Reshaping a minibinder for a DUF4186 protein

The surface covered by this binder is part helix and part loop. It lies on a DUF4186 domain-containing protein from Eubacteriales, where a helical patch bearing lysine and phenylalanine adjoins a long loop of mostly polar residues with a methionine among them. The 93-residue minibinder faced it with its third and fourth helices and the loop between them.

Target sequence: MIRLKDNIEDLLDSLSKSKFRGSFHLNKKMKDYVKEKGFDKIKLDARDLITKRIAPENPNNDGKQTPMRQVHPVFIAQHATGCCCRGCLERIHGIKKGHELSSEEIDYVVNTLMLWIQRKMSKD

Starting binder sequence: QEYLKIYKEVLKEMGIKNYEEIVKKVENASAGKSLKVLMEVYSNLGEESKLPEDILSKIEELFMKAGDLYDKGKLTDKEFEKILKKIKKLLNQ

Here is the predicted structure of the unmutated complex.
Amino acid sequence: MIRLKDNIEDLLDSLSKSKFRGSFHLNKKMKDYVKEKGFDKIKLDARDLITKRIAPENPNNDGKQTPMRQVHPVFIAQHATGCCCRGCLERIHGIKKGHELSSEEIDYVVNTLMLWIQRKMSKD
Amino acid sequence: QEYLKIYKEVLKEMGIKNYEEIVKKVENASAGKSLKVLMEVYSNLGEESKLPEDILSKIEELFMKAGDLYDKGKLTDKEFEKILKKIKKLLNQ
Repeated sequence: MIRLKDNIEDLLDSLSKSKFRGSFHLNKKMKDYVKEKGFDKIKLDARDLITKRIAPENPNNDGKQTPMRQVHPVFIAQHATGCCCRGCLERIHGIKKGHELSSEEIDYVVNTLMLWIQRKMSKD
Repeated sequence: QEYLKIYKEVLKEMGIKNYEEIVKKVENASAGKSLKVLMEVYSNLGEESKLPEDILSKIEELFMKAGDLYDKGKLTDKEFEKILKKIKKLLNQ
């Protein structure tokens, strides 16, 4: 059984070395948005977006994938961390398909996204 | 690099005004680097695209496919060209 990752920092370090996942970043507009809204607001957005778009047992989102366009920092974080779809959650994080995400699983995903965003805001 | 003509066409159809500058940046690059440059340009379109969201989602699935091939060391020029042709077809809808 695969449990929620104990060390999200090690996971993010590994993902940063992936040729594909490591290429995601926040552009200036997205960084300015994070600064304007503050991390607490971005975390609320992350929870709302994950709860609505990813958490359902069978998310359909009207056939829409998690956007890759720089329109919200959370979407970019989802692609960079493998939280962009239920298949990626299973493959990268060990969170199985076939159930609605629990509050603990949502917390884990939100914390993973926020750690990635915080790292991108503190580094360049 | 066989894909450069279709790559340029994709940039133009995305509405990228400086497409010739971008093509010059990648003219001697690997398919992987060319993919990353294209995805960066695409990502910076933001909310300005007039294409339906389902079309954008399909284009993004093709970017994910190319990215997976890239991570596996299997993104050849020919595979990238095939993906670019599919993207171009979607952009023309």

Every structure and binding effect described here was computed, and none was measured. Each round altered the parent, meaning the best design up to that point, and was compared with it.

Round 1 combined p.Glu40Lys, p.Glu53Ala and p.Asp71His, and predicted binding was much weaker. In the parent, binder Glu40 hydrogen-bonded to target His25, binder Glu53 formed a salt bridge with target Arg69, and binder Asp71 hydrogen-bonded to target Ser18 and the backbone of Lys19 and Phe20. The variant could not be placed reliably on the target. Removing three acidic partners together may have been too much, but their separate costs are unknown.

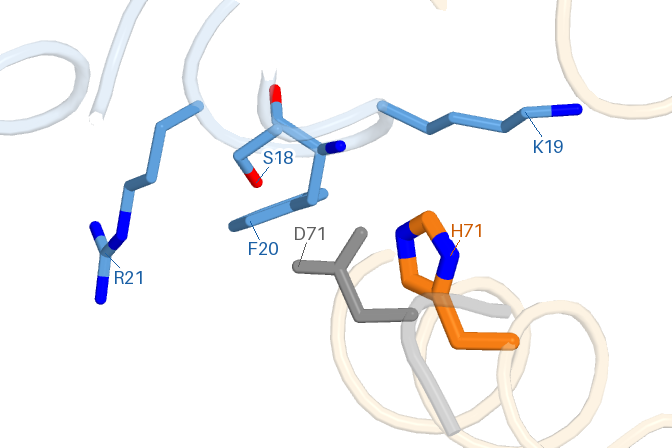
The p.Asp71His change beside target Ser18, Lys19, Phe20 and Arg21, with the old side chain in gray, the new one in orange and target residues in blue. Only one of the repeated predictions is pictured each time, with dashes for its possible hydrogen bonds; the discussion ignores those that don't recur across predictions.

Round 2 introduced p.Gly67Tyr into the fourth helix, and the modelled interface deteriorated sharply. The glycine had only grazed target Phe20, and the tyrosine found no lasting partner. The binder shifted, losing contacts with target Gln65, Arg69 and Val71. Having no side chain here probably lets the helix sit close to the target.

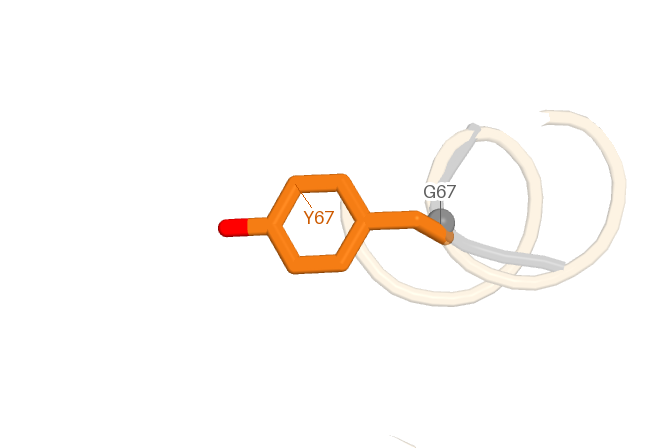
The p.Gly67Tyr change, with the old binder laid onto the new pose and no target residue near enough to draw.

In round 3, p.Leu56Tyr was predicted to impair binding. Both the leucine and the tyrosine in this fourth-helix position rested against target Arg69, so the contacts do not explain the loss. The parent was kept.

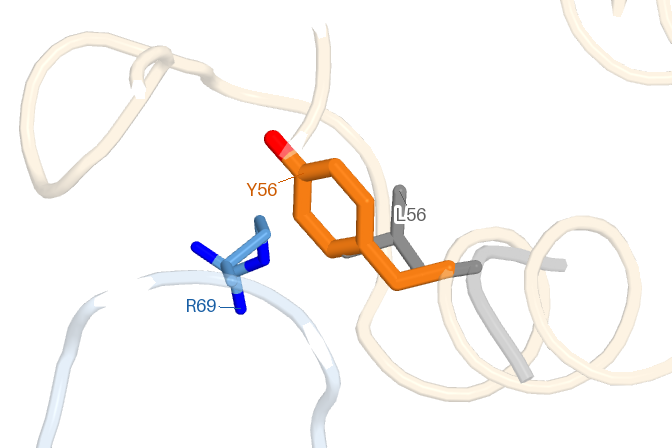
Binder p.Leu56Tyr next to target Arg69.

Round 4 brought together p.Glu40Gln, p.Glu61Lys and p.Glu79Lys, which outperformed the parent in silico. Binder Gln40 and Lys61 still touched target His25 and Gln65, respectively, without the glutamates' hydrogen bonds. Position 79, in the binder's fifth helix, stayed out of the interface. Meanwhile, binder Ser43 gained hydrogen bonds to target Gln70 and the backbone of target Met68. No single change can be credited, and all three were carried forward.

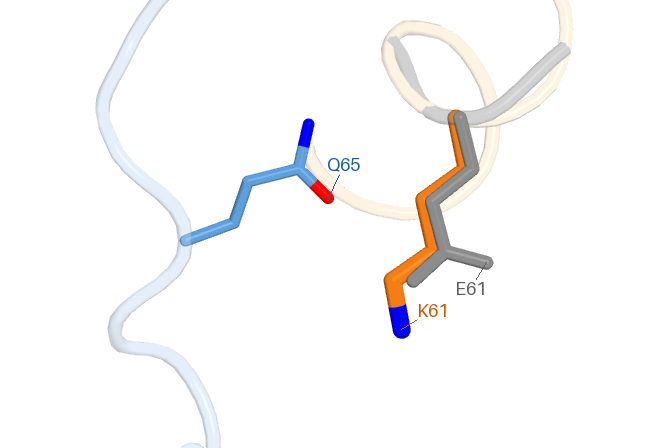
Binder p.Glu61Lys next to target Gln65.

With p.Leu56Arg, p.Ser57Thr and p.Met64Phe in round 5, predicted binding fell steeply. No dependable arrangement of the complex emerged. Binder Leu56 had lain against target Arg69, where another arginine could be repelled, and binder Ser57 had brushed target Gln65. Binder Met64 had fitted against target Phe20 and Met68, where a rigid ring might be awkward. Any of the changes could be responsible.

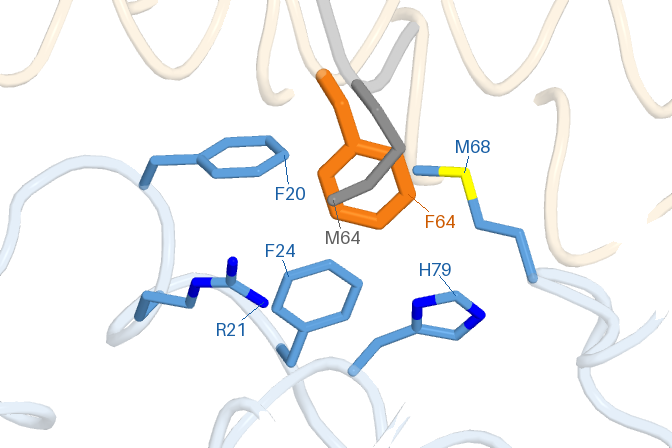
Binder p.Met64Phe among target Phe20, Arg21, Phe24, Met68 and His79.

Round 6 tested p.Ser43Lys in the third helix, and it was computed to be unfavorable. The serine had hydrogen-bonded to target Gln70 and the backbone of target Met68, while its own backbone paired with that of Gln70. Lysine merely leaned on Met68. New contacts elsewhere, including a salt bridge from binder Asp68 to target Arg21, came with losses at target Ser23 and His25. A long side chain seems ill suited to this close approach between backbones.

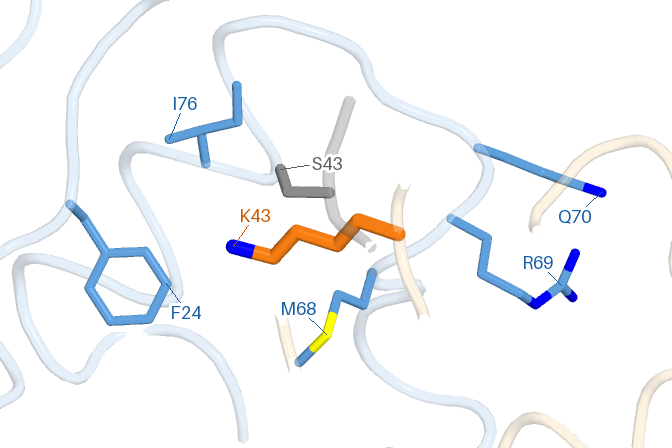
Binder p.Ser43Lys with target Phe24, Met68, Arg69, Gln70 and Ile76.

Round 7 made the change p.Tyr70Arg, which left predicted binding essentially unchanged. The tyrosine, in the fourth helix, had lain against target Lys19. Arginine kept that contact and added a hydrogen bond to the lysine's backbone, a gain perhaps offset by bringing positive charges together. Tyrosine stayed in the parent.

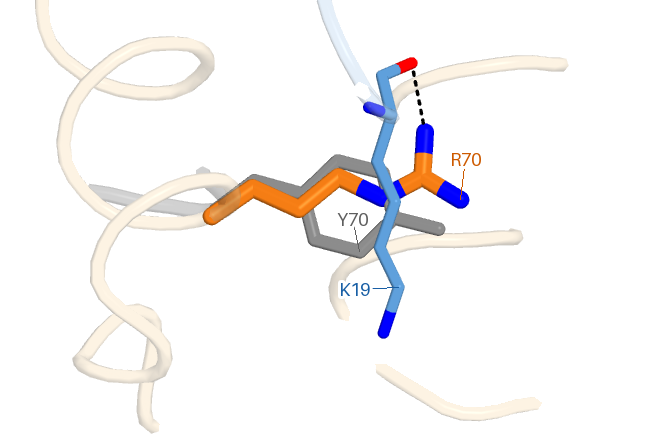
Binder p.Tyr70Arg next to target Lys19.

In round 8, p.Asp68Met was predicted to improve binding. The aspartate, also in the fourth helix, had no regular partner on the target, whereas the methionine lightly touched target Phe20 and Arg21. A flexible, nonpolar side chain may suit the edge of an aromatic ring better than a charge does, though such faint contacts make this a tentative explanation. The variant became the parent.

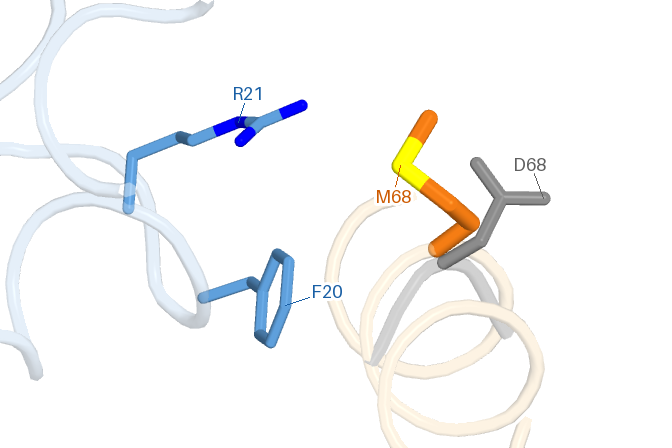
Binder p.Asp68Met beside target Phe20 and Arg21.

Round 9 lengthened a fourth-helix acid with p.Asp71Glu, and the variant performed on a par with the parent in silico. Glutamate preserved the hydrogen bonds to target Ser18 and the backbone of Lys19 and Phe20, although it no longer nestled against Phe20. Either carboxylate can apparently serve these hydrogen-bond donors. Aspartate was retained.

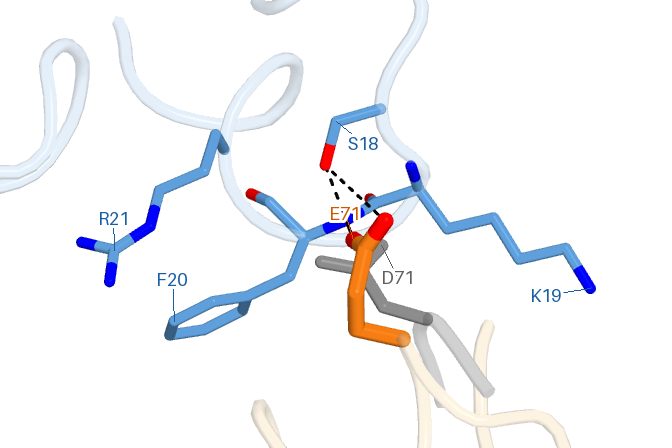
Binder p.Asp71Glu with target Ser18, Lys19, Phe20 and Arg21.

Round 10 tried p.Ser43His, and predicted binding was far weaker. Histidine kept the backbone pairing with target Gln70 and pressed against target Phe24 and Met68, but lost the serine's other hydrogen bonds. Binder Lys36 and Met39 also let go of target Ser23 and Phe24, respectively. As with lysine, extra bulk here appears to disturb the seating of the third helix.

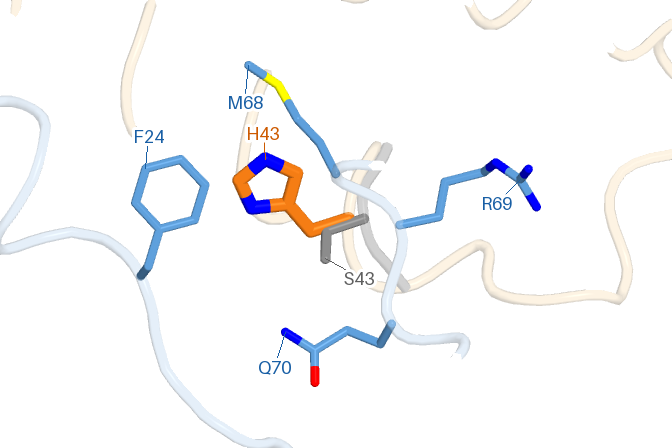
Binder p.Ser43His with target Phe24, Met68, Arg69 and Gln70.

With p.Tyr70Trp in round 11, the modelled interface improved. Where tyrosine had reached only target Lys19, tryptophan covered Phe20 too, and farther away binder Glu53 came into contact with target Lys64. The broader ring plausibly spans the lysine's hydrocarbon stem and the neighboring phenylalanine, adding nonpolar coverage that arginine had not. Trp70 passed into the parent.

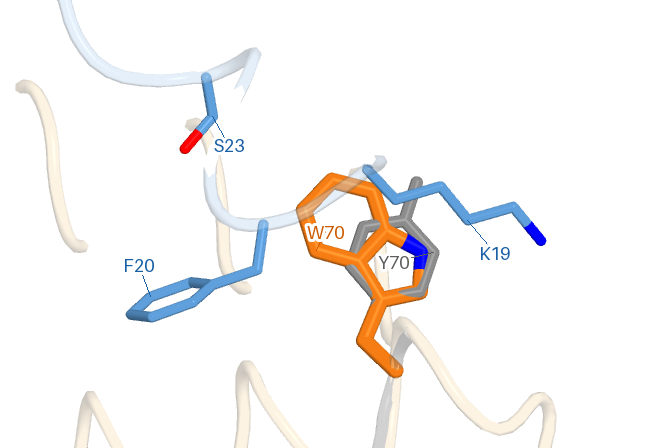
Binder p.Tyr70Trp with target Lys19, Phe20 and Ser23.

Round 12 grouped p.Lys36Ile, p.Glu47Gln and p.Ser57Ala, and the variant underperformed in silico. Binder positions 36 and 47 kept their respective contacts with target Ser23 and Val71. Binder Ser57 had by now been touching target Lys64 and hydrogen-bonding to the backbone of target Gln65, whereas alanine simply rested on Gln65. Binder Glu53 also slipped off Lys64. The missing hydrogen bond may have contributed, but it was not tested alone.

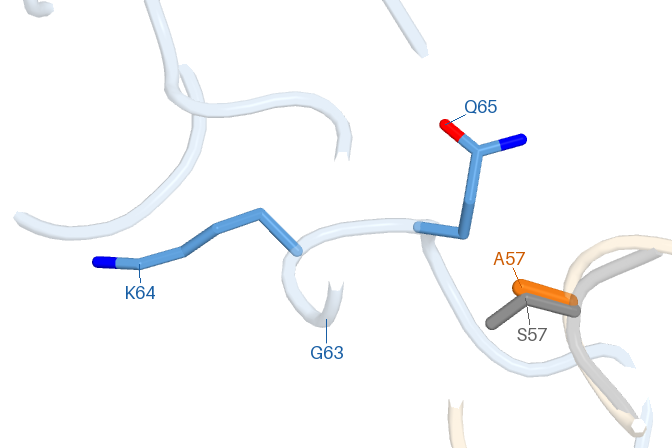
Binder p.Ser57Ala beside target Gly63, Lys64 and Gln65.

In round 13, p.Tyr42Gly, p.Glu53Lys and p.Leu56Gln together were computed to be strongly unfavorable. All three original side chains had met target Arg69, the tyrosine and leucine by packing and the glutamate through a salt bridge. Binder Gly42 and Lys53 made no sustained contact, though Gln56 hydrogen-bonded to the arginine. Binder Ser57 lost its bond to target Gln65 as well. Dismantling the arginine's surroundings is the likely cause, with no way to apportion the loss.

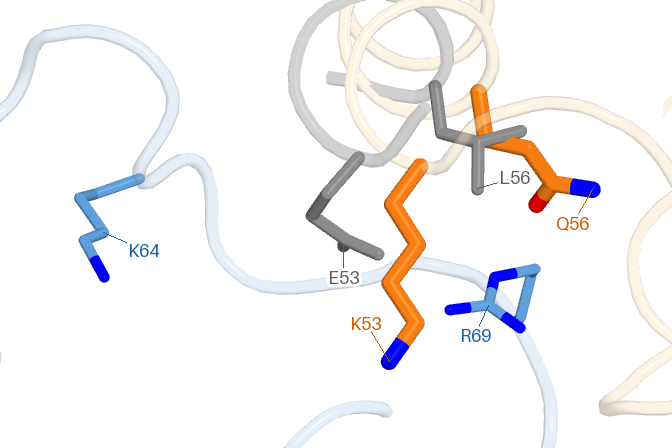
Binder p.Glu53Lys and p.Leu56Gln with target Lys64 and Arg69.

Round 14 placed p.Glu48Asn in the loop after the binder's third helix, with no appreciable effect on predicted binding. The glutamate had only skimmed target Lys29, and asparagine had no consistent partner, which suggests that this charge contributed little. Hydrogen bonds from binder Ser43 to target Met68 and Gln70, which came and went between models, reappeared. The change was not adopted.

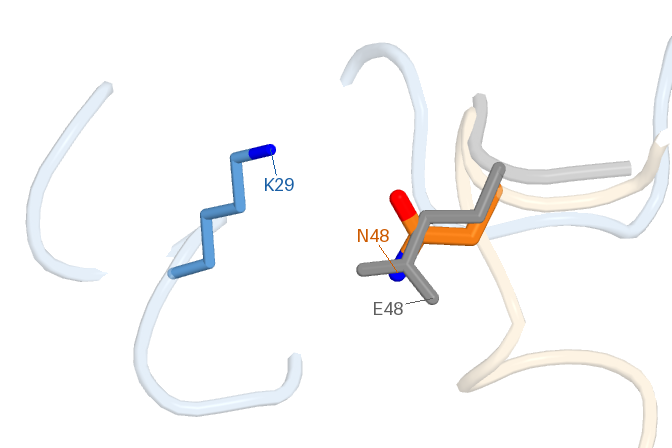
Binder p.Glu48Asn near target Lys29.

Round 15 substituted p.Glu60Tyr in the fourth helix, and the modelled interface deteriorated badly. The glutamate had lain along target Pro67 and Met68, hydrogen-bonded to the backbone of Met68 and formed a salt bridge with Arg69. Tyrosine gave up the polar interactions and reached toward target Met68, His79 and Cys84, while binder Glu53 and Ser57 lost contacts with the target loop. A large, uncharged ring seems a poor replacement for a compact acid here.

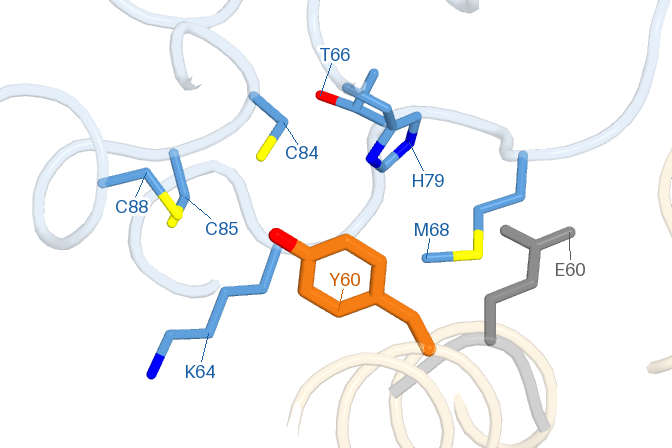
Binder p.Glu60Tyr among target Lys64, Thr66, Met68, His79, Cys84, Cys85 and Cys88.

For p.Ser57Glu in round 16, predicted binding held level. Like serine, glutamate touched target Lys64 and hydrogen-bonded to the backbone of target Gln65, although binder Glu53 lost touch with Lys64. Placing another acid near that lysine produced no salt bridge, and the parent stood.

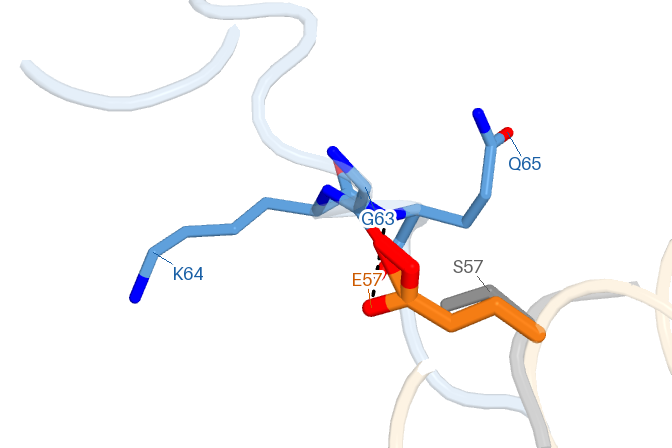
Binder p.Ser57Glu beside target Gly63, Lys64 and Gln65.

In round 17, p.Tyr42Lys was predicted to impair binding severely. The third-helix tyrosine had stacked against target Arg69, and lysine put a positive charge beside it instead. Binder Leu56 lost contact with that arginine, and binder Glu47 with target Val71. Aromatic rings pair well with arginine's flat, charged head, so losing the ring and adding repulsion probably both mattered.

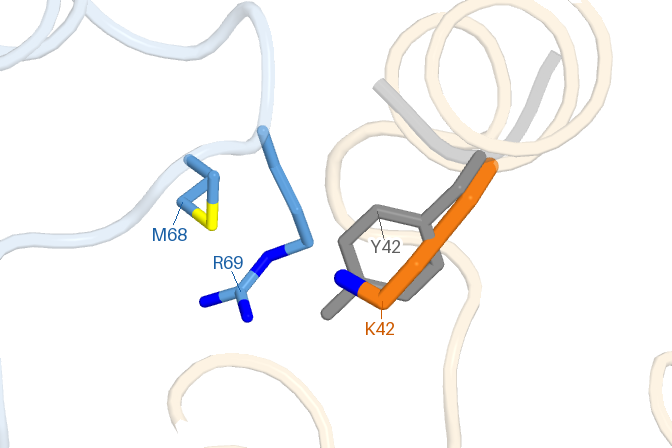
Binder p.Tyr42Lys with target Met68 and Arg69.

Round 18 tested p.Ser57Tyr, which was computed to be roughly neutral. Tyrosine lay against target Lys64 and Gln65 without the serine's hydrogen bond to the Gln65 backbone. The position evidently has room for larger side chains, and that bond appears dispensable, at least when a ring supplies contact instead. Serine remained.

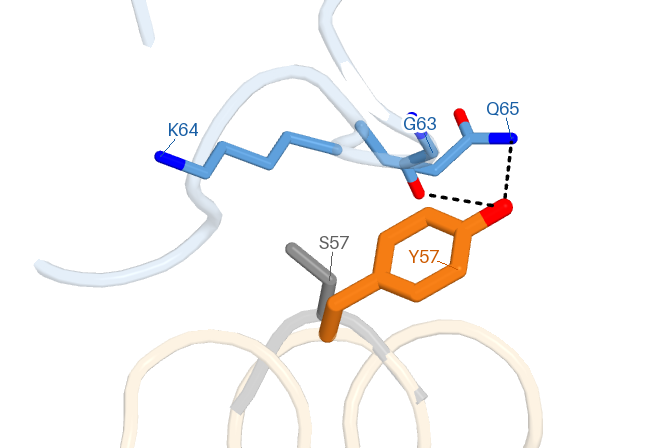
Binder p.Ser57Tyr beside target Gly63, Lys64 and Gln65.

Round 19 combined p.Glu60Asp, p.Lys61Arg and p.Phe63Tyr, and the variant matched the parent in silico. Binder Asp60 touched target Gln65, Pro67 and Met68 but lacked the glutamate's salt bridge and backbone hydrogen bond. Binder Arg61 only brushed Gln65, and Tyr63 kept the phenylalanine's contact with target Met68. Binder Ser43 regained its intermittent hydrogen bonds, while Glu53 left target Lys64. The polar bonds of Glu60 were therefore not essential in this combination, hinting that bulk was part of the trouble with tyrosine there. The parent was unchanged.

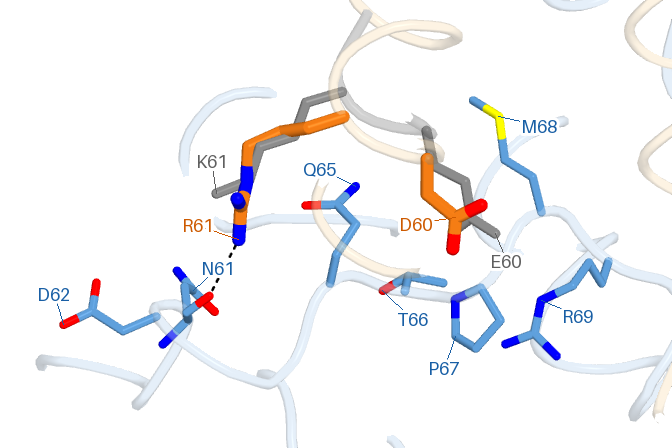
Binder p.Glu60Asp and p.Lys61Arg with target Asn61, Asp62, Gln65, Thr66, Pro67, Met68 and Arg69.

The best design overall came from round 11 and carried p.Glu40Gln, p.Glu61Lys, p.Asp68Met, p.Tyr70Trp and p.Glu79Lys. Its predicted binding was much stronger than that of the starting design, and its interface was modelled with confidence.

Final binder sequence: QEYLKIYKEVLKEMGIKNYEEIVKKVENASAGKSLKVLMQVYSNLGEESKLPEDILSKIEKLFMKAGMLWDKGKLTDKKFEKILKKIKKLLNQ

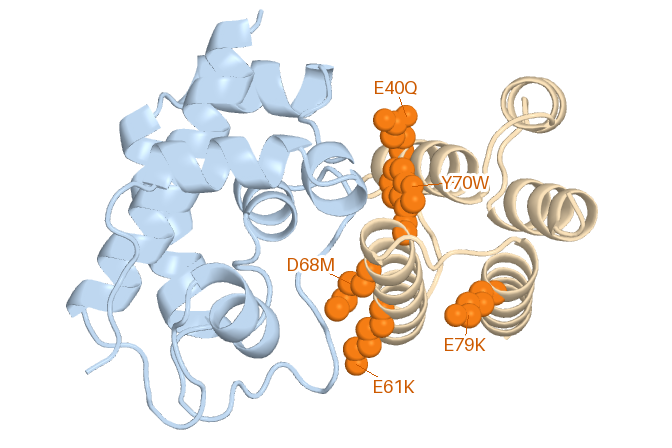
The whole final complex, with the target in pale blue, the binder in pale orange and side chains that differ from the start as orange spheres.

The predictions favor a binder that surrounds target Arg69, with an aromatic ring at binder position 42, leucine rather than tyrosine at 56, and acids at 53 and 60. Position 53 was changed only alongside others, so its role is less certain. Next to this group, they favor a small serine at binder position 43, where the two backbones meet.

Around target Phe20 and Met68, the modelled interface rests on nonpolar side chains at binder positions 39, 63 and 64. The predictions favor extending that coverage with methionine at binder position 68 and tryptophan at 70, while keeping glycine at 67. Either aspartate or glutamate at binder position 71 supplies the hydrogen bonds to target Ser18 and the adjoining backbone. Gln40, Lys61 and Lys79 in the binder are supported only as a set, and positions 48 and 57 offer some freedom. The features to avoid, according to the predictions, are positive charge beside target Arg69 and bulky side chains at binder positions 43, 60 and 67.